# Fitting a nanobody to a charged helical face

How can a binder grip a surface where acidic and basic side chains lie among small greasy patches? Polar groups give up water when they are buried, so they need partners, while the nonpolar patches need a close fit. That is the problem posed by this mostly helical site on a DUF4142 domain-containing protein from Flavobacterium.

Target sequence: MSPDVTASLDFNSLSSLNESNKKVIDISSIIYKQNKRIPNLDLILKVKEDHQENDRDLKELSKENLIVIPKPFYQLKLNKDSLRNKNSTKYLVKLMIREIDVQIDLLETIKDTTTNADFRSFAAKSSSTLKQNHEDLAMSFNL

Starting nanobody: QVQLQESGGGLVQAGGSLRLSCAASGNTSSLNRMGWYRQAPGKEREFVAAIFTNGLIVYADSVKGRFTISRDNAKNTVYLQMNSLKPEDTAVYYCASRGKDYWGQGTQVTVSS

Folding the sequences together gives this model.
């Protein structure tokens, strides 16, 4: 395995992407657990499913390219007053959109810099899906 | 509503150095990545370097080891130190936040042989 291949697929970029992806899954799960009768719950579930697919795809690509992405070490920093507010769902969706934007930026950078055709294809597909997630969430929650 | 303003471009001899600056103003809290692209005449705009709010730094292969990107968070300013410049580095350099589609006006860098 050449170190230059690993440098081309910047380990820190993939680590950051993996962490941000899992944060969205966690936040969407919190929203779902709080109230299963909120408006636009189908959209929240779709966004969660899109991120679960990205998680699986990234794991598969990493295995195929002999890259080990460490398990993320993070704690969601949630404002307790905002969680008690009747607008807690909107607060959580704002956090999801911020993470989605981080992922889009990472994916576009990977697309611009990678020499690996499979990672480029993954980055392009995932970026497109996440841009749609952003637009749908922003529209549906008036953000 | 983010404004990006570049400075520091100019004419320099091959082997020389320049330092570009990009100051961001407006709603900068929404920016996750700030960076540099360049466009030579008749060519497509190409990635040069980016710095993320979490400290991640990425370089194009063509500039690794010669260019250094850095950020002053207090000033919302990103710097590109360009050393060992080559005629092939001649381009208009743009500061950008990809993902928000914000661009500066560009600054010309010309490297003469």
């Amino acid at each position: 395995m050449s170190p230059d291949v690993t440098a081309s697929l910047d380990f820190n970029s993939l680590s950051s992407l993996n962490e941000s992806n899992k944060k969205v899954i966690d936040i969407s799960s919190i929203i779902y657990k709080q109230n299963k009768r909120i408006p636009n719950l189908d959209l929240i579930l779709k966004v969660k499913e899109d991120h679960q697919e990205n998680d699986r795809d990234l794991k598969e690509l990493s295995k195929e390219n002999l890259i080990v992405i460490p398990k993320p070490f993070y704690q969601l920093k949630l404002n307790k007053d905002s969680l008690r507010n009747k607008n807690s769902t909107k607060y959580l969706v704002k956090l999801m959109i911020r993470e989605i934007d981080v992922q889009i930026d990472l994916l576009e950078t990977i697309k611009d810099t990678t020499t690996n055709a499979d990672f480029r294809s993954f980055a392009a597909k995932s970026s497109s899906t996440l841009k749609q997630n952003h637009e749908d969430l922003a529209m549906s929650f008036n953000l | 509503q983010v404004q990006l303003q570049e400075s520091g471009g100019g004419l320099v001899q091959a082997g020389g150095s320049l330092r570009l600056s990009c100051a961001a103003s407006g709603n900068t809290s929404s920016l996750n990545r700030m960076g540099w692209y360049r466009q030579a005449p008749g060519k497509e705009r190409e990635f040069v370097a980016a710095i993320f709010t979490n400290g991640l730094i990425v370089y194009a292969d063509s500039v690794k080891g010669r260019f250094t990107i850095s950020r002053d968070n207090a000033k919302n300013t990103v710097y590109l130190q360009m050393n060992s410049l080559k005629p092939e580095d001649t381009a208009v350099y743009y500061c950008a936040s990809r993902g928000k589609d914000y661009w500066g006006q560009g600054t010309q860098v010309t490297v003469s042989s």

All structures and changes in binding here are computed predictions, not experimental observations. Numbering is sequential along each chain and follows no antibody scheme. Mutations are always in the binder, and each candidate is compared with its parent sequence, the best design up to that point.

## 1. What does F52Y do in CDR2?

The candidate ranks far worse. Binder F52 packs against target D105 and L106, but with tyrosine no reliable pose emerges. The added hydroxyl may be hard to accommodate, though there are no new contacts to judge by.

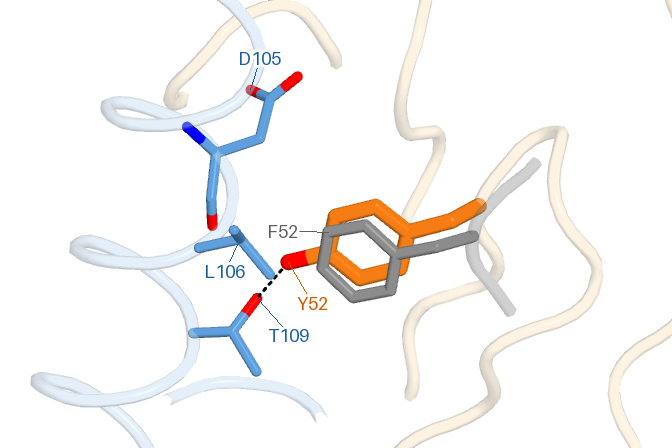
F52Y near target D105, L106 and T109, with the old side chain gray, the new one orange and target residues blue. Only one of the repeated predictions is pictured each time, with dashes for its possible hydrogen bonds; only those that persist from model to model count as bonds in the text.

## 2. How does R33Q fare in CDR1?

Predicted affinity increases, and R33Q is kept. Glutamine rests on target D105 as arginine does, but gives up the hydrogen bond to target T109. The contacts alone do not explain the gain.

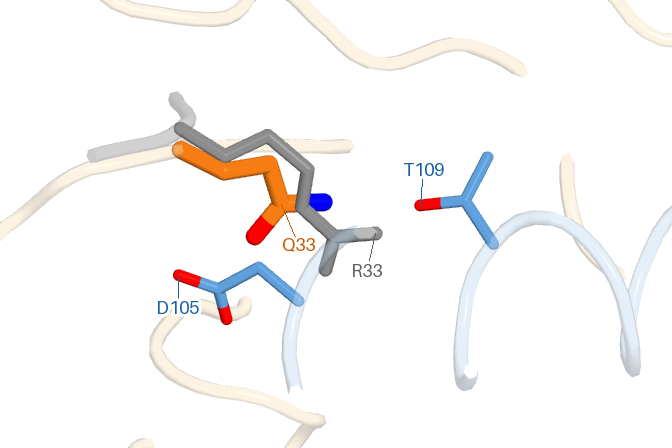
R33Q beside target D105 and T109.

## 3. What happens when N32T joins T53E?

This pair ranks better and enters the parent sequence. In CDR1, threonine retains asparagine's contact with target V102 and hydrogen bond to D105, and also touches target R98. In CDR2, position 53 goes from no steady contact to a salt bridge with that arginine and packing on V102. Binder L31 gains a backbone hydrogen bond to the arginine too. Either mutation could contribute.

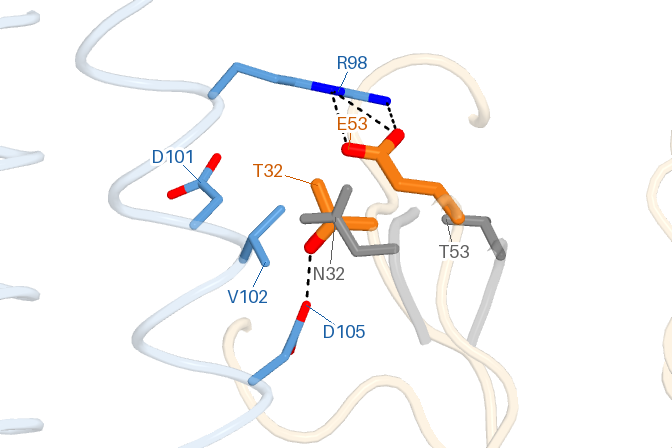
N32T and T53E with target R98, D101, V102 and D105.

## 4. What about L31E with E53W?

Predicted affinity decreases sharply. The salt bridge to target R98 moves from position 53 to 31, while tryptophan packs on target R98 and V102. Binder Q33 gains contacts, but T32 loses its packing and S29 its backbone hydrogen bond. A disturbed CDR1 may outweigh the gains.

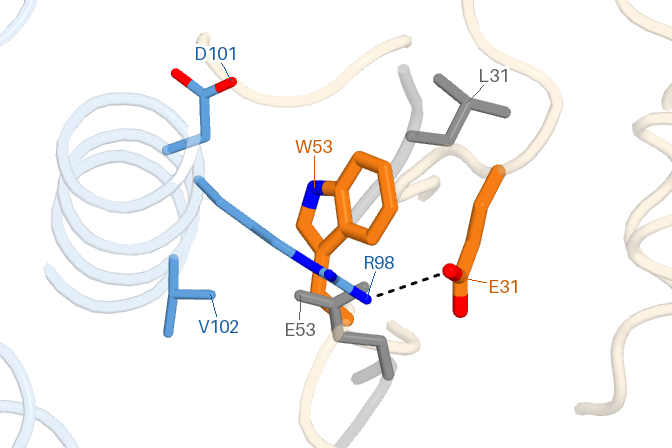
L31E and E53W with target R98, D101 and V102.

## 5. How do T32L and G99Y combine?

They rank much worse. Leucine still packs but cannot make threonine's hydrogen bond to target D105. In CDR3, tyrosine reaches target D101, I104, K131 and H134, yet glycine's backbone bond to D105 disappears. Losing both bonds plausibly costs more than the new contacts repay.

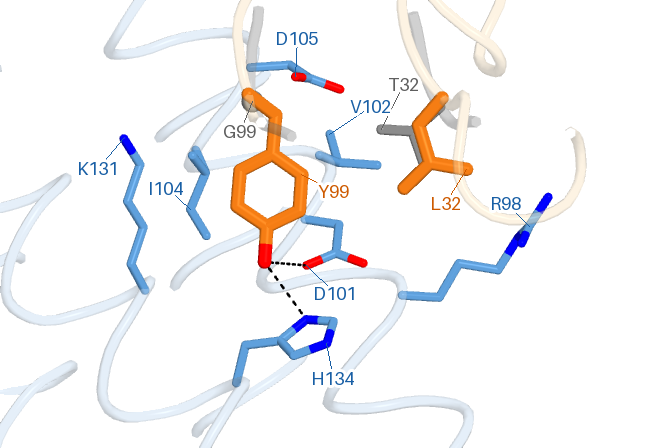
T32L and G99Y amid target D101, V102, I104, D105, K131 and H134.

## 6. What comes of Q33A with D101G?

Predicted affinity increases, so both are carried forward. Alanine keeps the packing on target D105 and adds a backbone hydrogen bond to it, perhaps because a small side chain allows a closer approach. Binder position 101, in CDR3, has no steady contact before or after, though removing its charge near an acidic surface might also help.

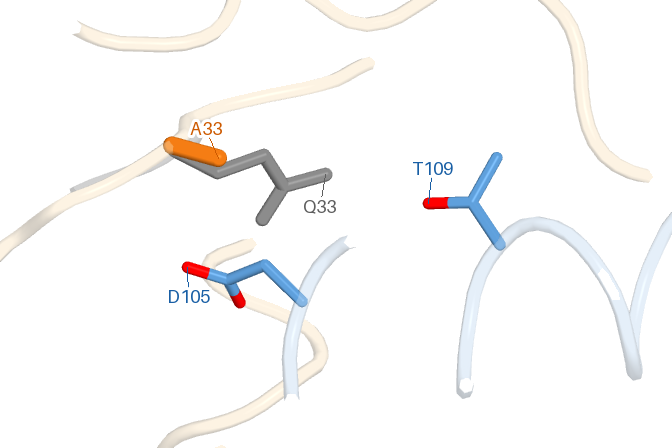
Q33A beside target D105 and T109.

## 7. What is the effect of N54D?

The candidate ranks far worse, with no dependable pose. In CDR2, asparagine only grazes target S16 and V102. A charge may be unwelcome beside the nonpolar valine.

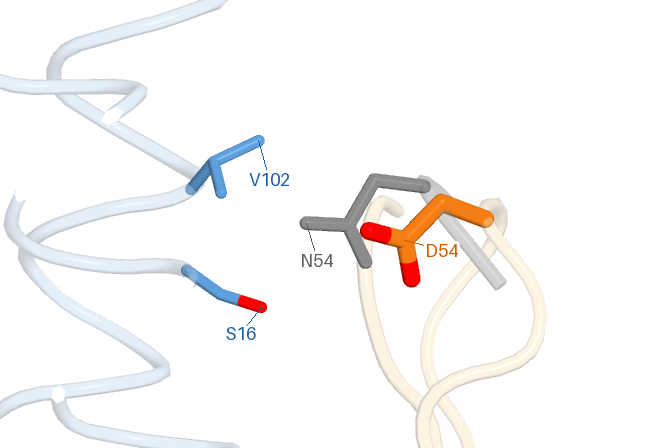
N54D near target S16 and V102.

## 8. What does G99A change?

Predicted affinity decreases. Alanine preserves the backbone bond to target D105 and adds packing on target D101 and I104, but binder T32 loses its hydrogen bond to the backbone of target D101. Even a methyl group seems to shift the fit.

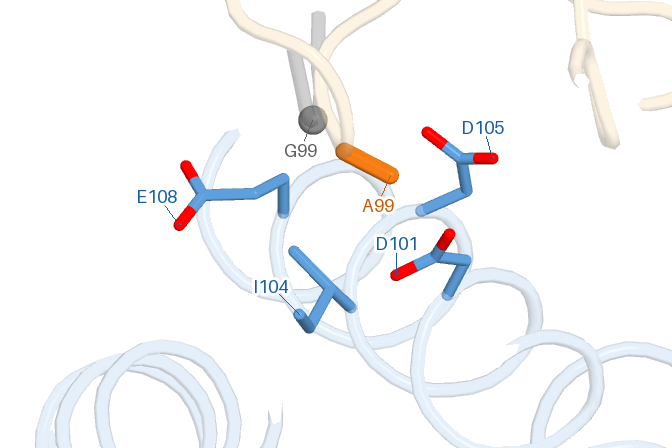
G99A with target D101, I104, D105 and E108.

## 9. Where does S30E with G99R lead?

It leads to a large drop in predicted affinity. Position 30, in CDR1, hardly touches the target either way. Arginine adds a salt bridge to target D101 and a hydrogen bond to H134, but binder K100 and T32 lose their bonds to that aspartate. The new bridge appears to come at their expense.

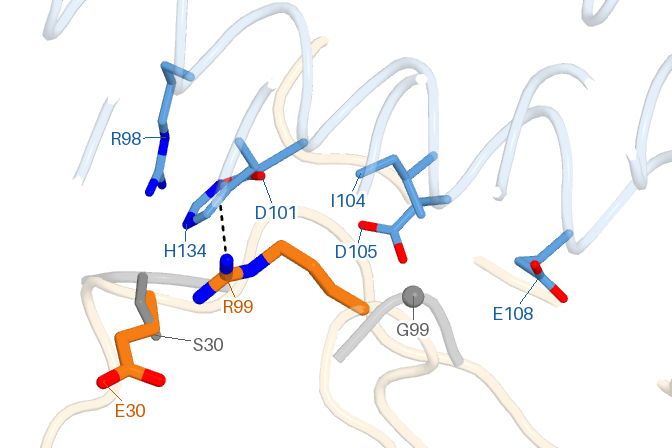
S30E and G99R near target R98, D101, D105 and H134.

## 10. How do T32P and R98K perform?

The pair ranks worse. Lysine keeps binder R98's salt bridges to target E108 and D112 and avoids its close approach to the like-charged K111. Proline packs but loses threonine's hydrogen bonds to target D101 and D105, and binder S29 and A33 lose backbone bonds. CDR1 is the likelier cause, although neither mutation is tested alone.

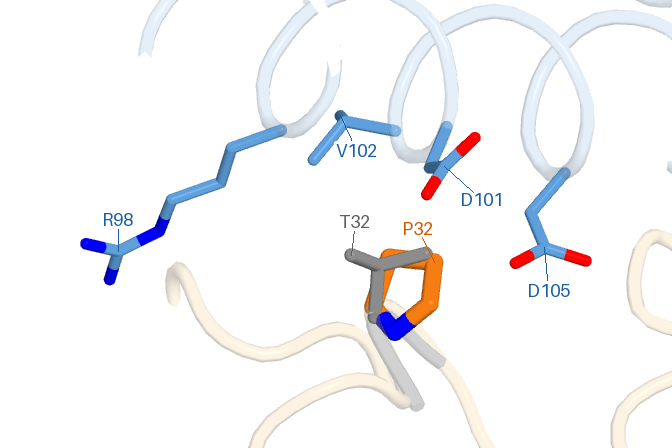
T32P with target R98, D101, V102 and D105.

## 11. What follows from S29D?

Predicted affinity is essentially unchanged, and the parent sequence stays. Both residues bond to target R98 through the backbone, which may be why the side chain matters little.

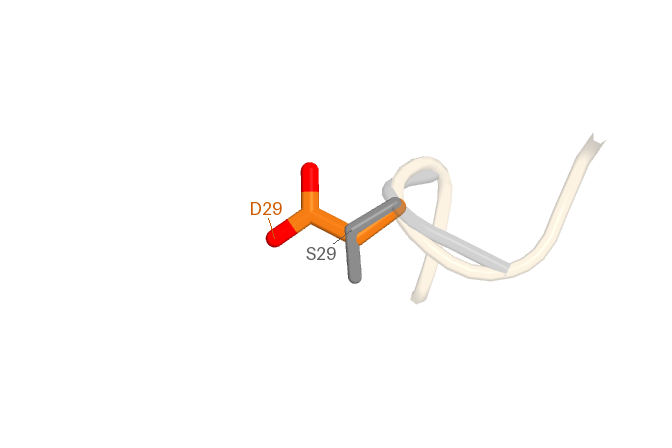
S29D, with no target residue near enough to draw.

## 12. And L31F with V58T?

This candidate ranks much worse. Phenylalanine keeps position 31's backbone bond to target R98. In CDR2, valine packs on target D10, whereas the more polar threonine merely brushes D10, S13 and T109. Looser packing may contribute, but the two effects cannot be separated.

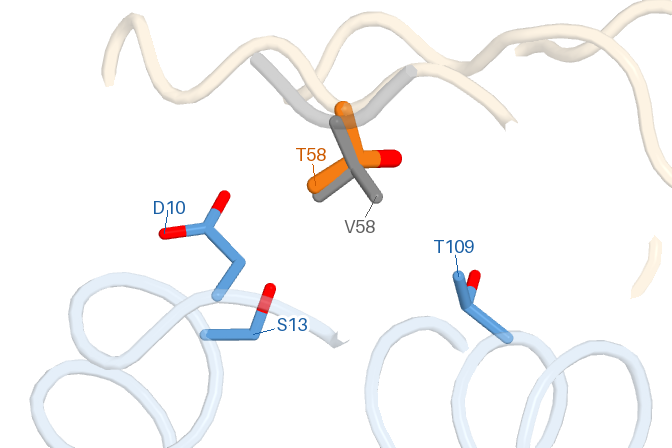
V58T near target D10, S13 and T109.

## 13. What happens when S29D accompanies N54I?

Predicted affinity increases, and both join the parent sequence. Position 29 keeps its backbone bond, while isoleucine turns a glancing contact into packing on target V102. Since S29D alone makes little difference, this hydrophobic contact probably supplies the gain.

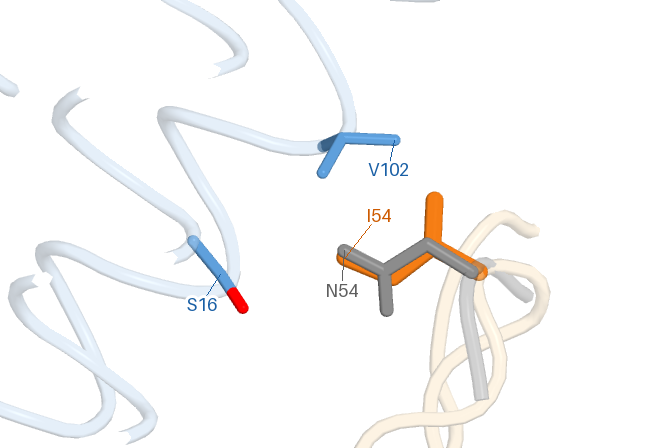
N54I near target S16 and V102.

## 14. What does T32L do alone?

It ranks far worse. Leucine touches the same target R98, D101 and V102, but threonine's hydrogen bonds to D101 and D105 vanish, as do the backbone bonds from binder D29 and A33. The small hydroxyl-bearing residue appears to anchor CDR1.

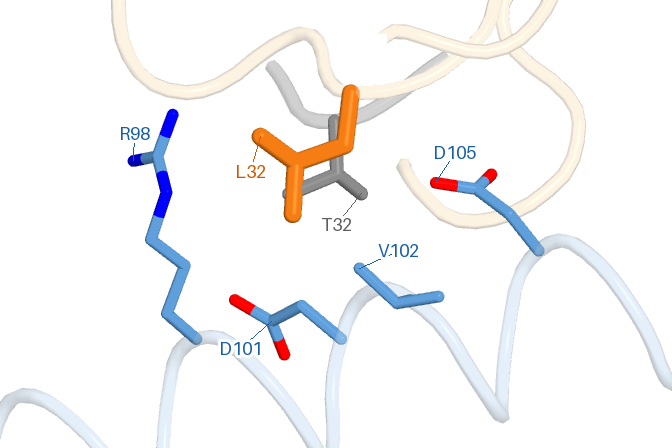
T32L with target R98, D101, V102 and D105.

## 15. How does I54M compare?

It ranks about the same, so isoleucine stays. Methionine also packs on target V102 and extends to L106, suggesting that nonpolar character counts for more here than exact shape.

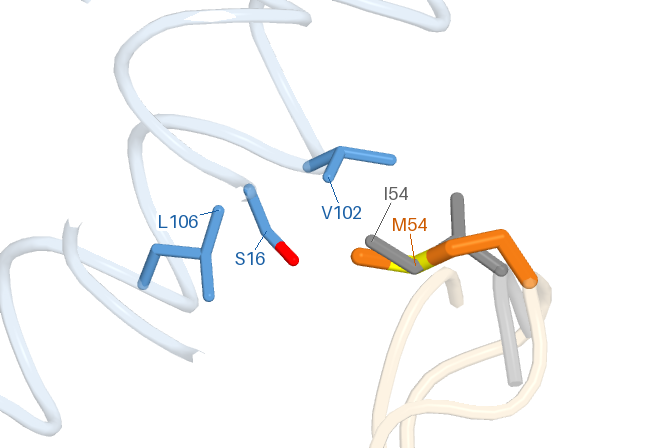
I54M near target S16, V102 and L106.

## 16. What does G99K bring?

Predicted affinity decreases steeply. Lysine keeps the backbone bond to target D105, packs on target D101, I104 and H134, and forms a salt bridge with the aspartate, while binder K100 loses its own. Every replacement tried for this glycine costs an existing bond, which suggests crowding.

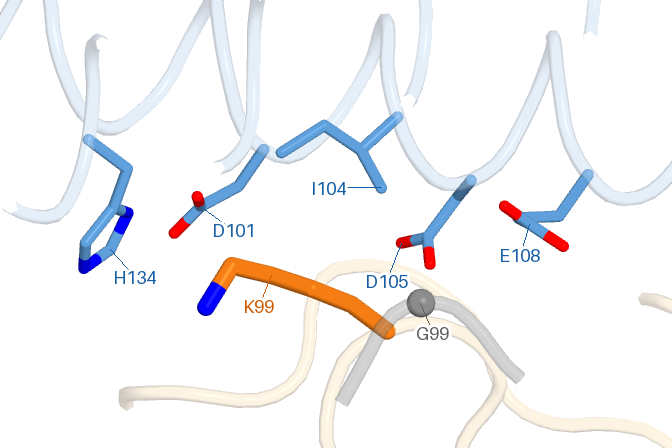
G99K with target D101, I104, D105, E108 and H134.

## 17. What is the result of A33N?

The design ranks far worse. Asparagine still packs on target D105 but lacks alanine's backbone bond to it, and binder T32 loses its bond to the backbone of target D101. The larger side chain may push the loop away.

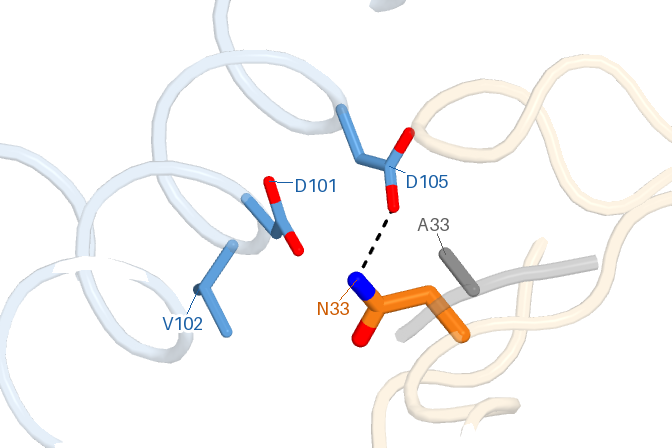
A33N with target D101, V102 and D105.

## 18. How do A33Y and F52Y fare together?

Predicted affinity decreases greatly. Binder Y52 retains the packing on target D105 and L106 and gains a hydrogen bond to T109, while Y33 loses the backbone bond to D105. Either could be responsible, since asparagine at 33 and tyrosine at 52 each rank far worse alone.

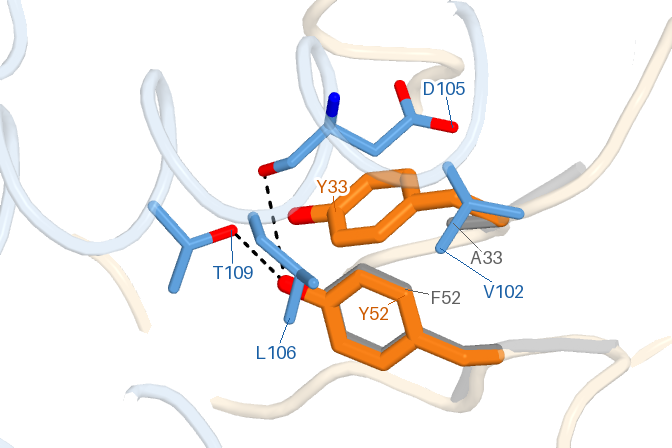
A33Y and F52Y with target V102, D105, L106 and T109.

## What does this target want from a binder?

The best design overall is candidate 13, which carries S29D, N32T, R33A, T53E, N54I and D101G. It ranks far better than the start, and its interface is predicted with confidence.

Final sequence: QVQLQESGGGLVQAGGSLRLSCAASGNTDSLTAMGWYRQAPGKEREFVAAIFEIGLIVYADSVKGRFTISRDNAKNTVYLQMNSLKPEDTAVYYCASRGKGYWGQGTQVTVSS

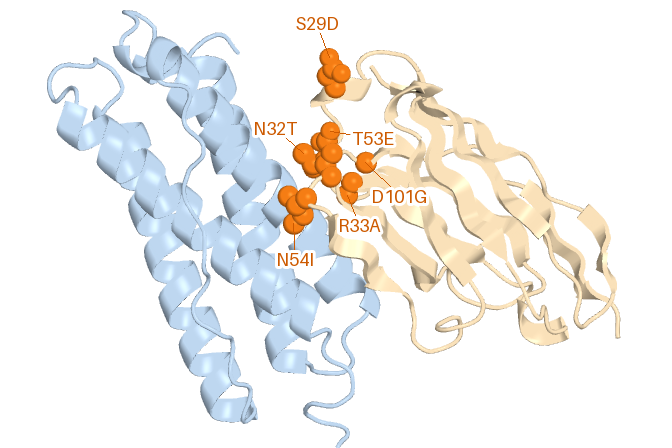
The final complex, with the target pale blue, the binder pale orange and side chains that differ from the start as orange spheres.

The predictions favor small residues around target D105: threonine at binder 32 for its hydrogen bonds, and alanine at 33 and glycine at 99, both bonding through the backbone. Nonpolar side chains suit the neighboring patch, with binder F52 on target L106 and isoleucine or methionine at 54 on target V102.

Opposite charges surround this center. Binder E53 pairs with target R98, binder R98 with target E108 and D112, and binder K100 with target D101. Binder Y37, F47 and L56, never varied, add contacts with target D112, T109 and T113, and N12 and S13, respectively.

The predictions disfavor leucine at binder 32, growth beyond alanine at 33 or glycine at 99, tyrosine at 52 and aspartate at 54. On this surface, extra contacts tend not to pay when they displace existing hydrogen bonds or salt bridges.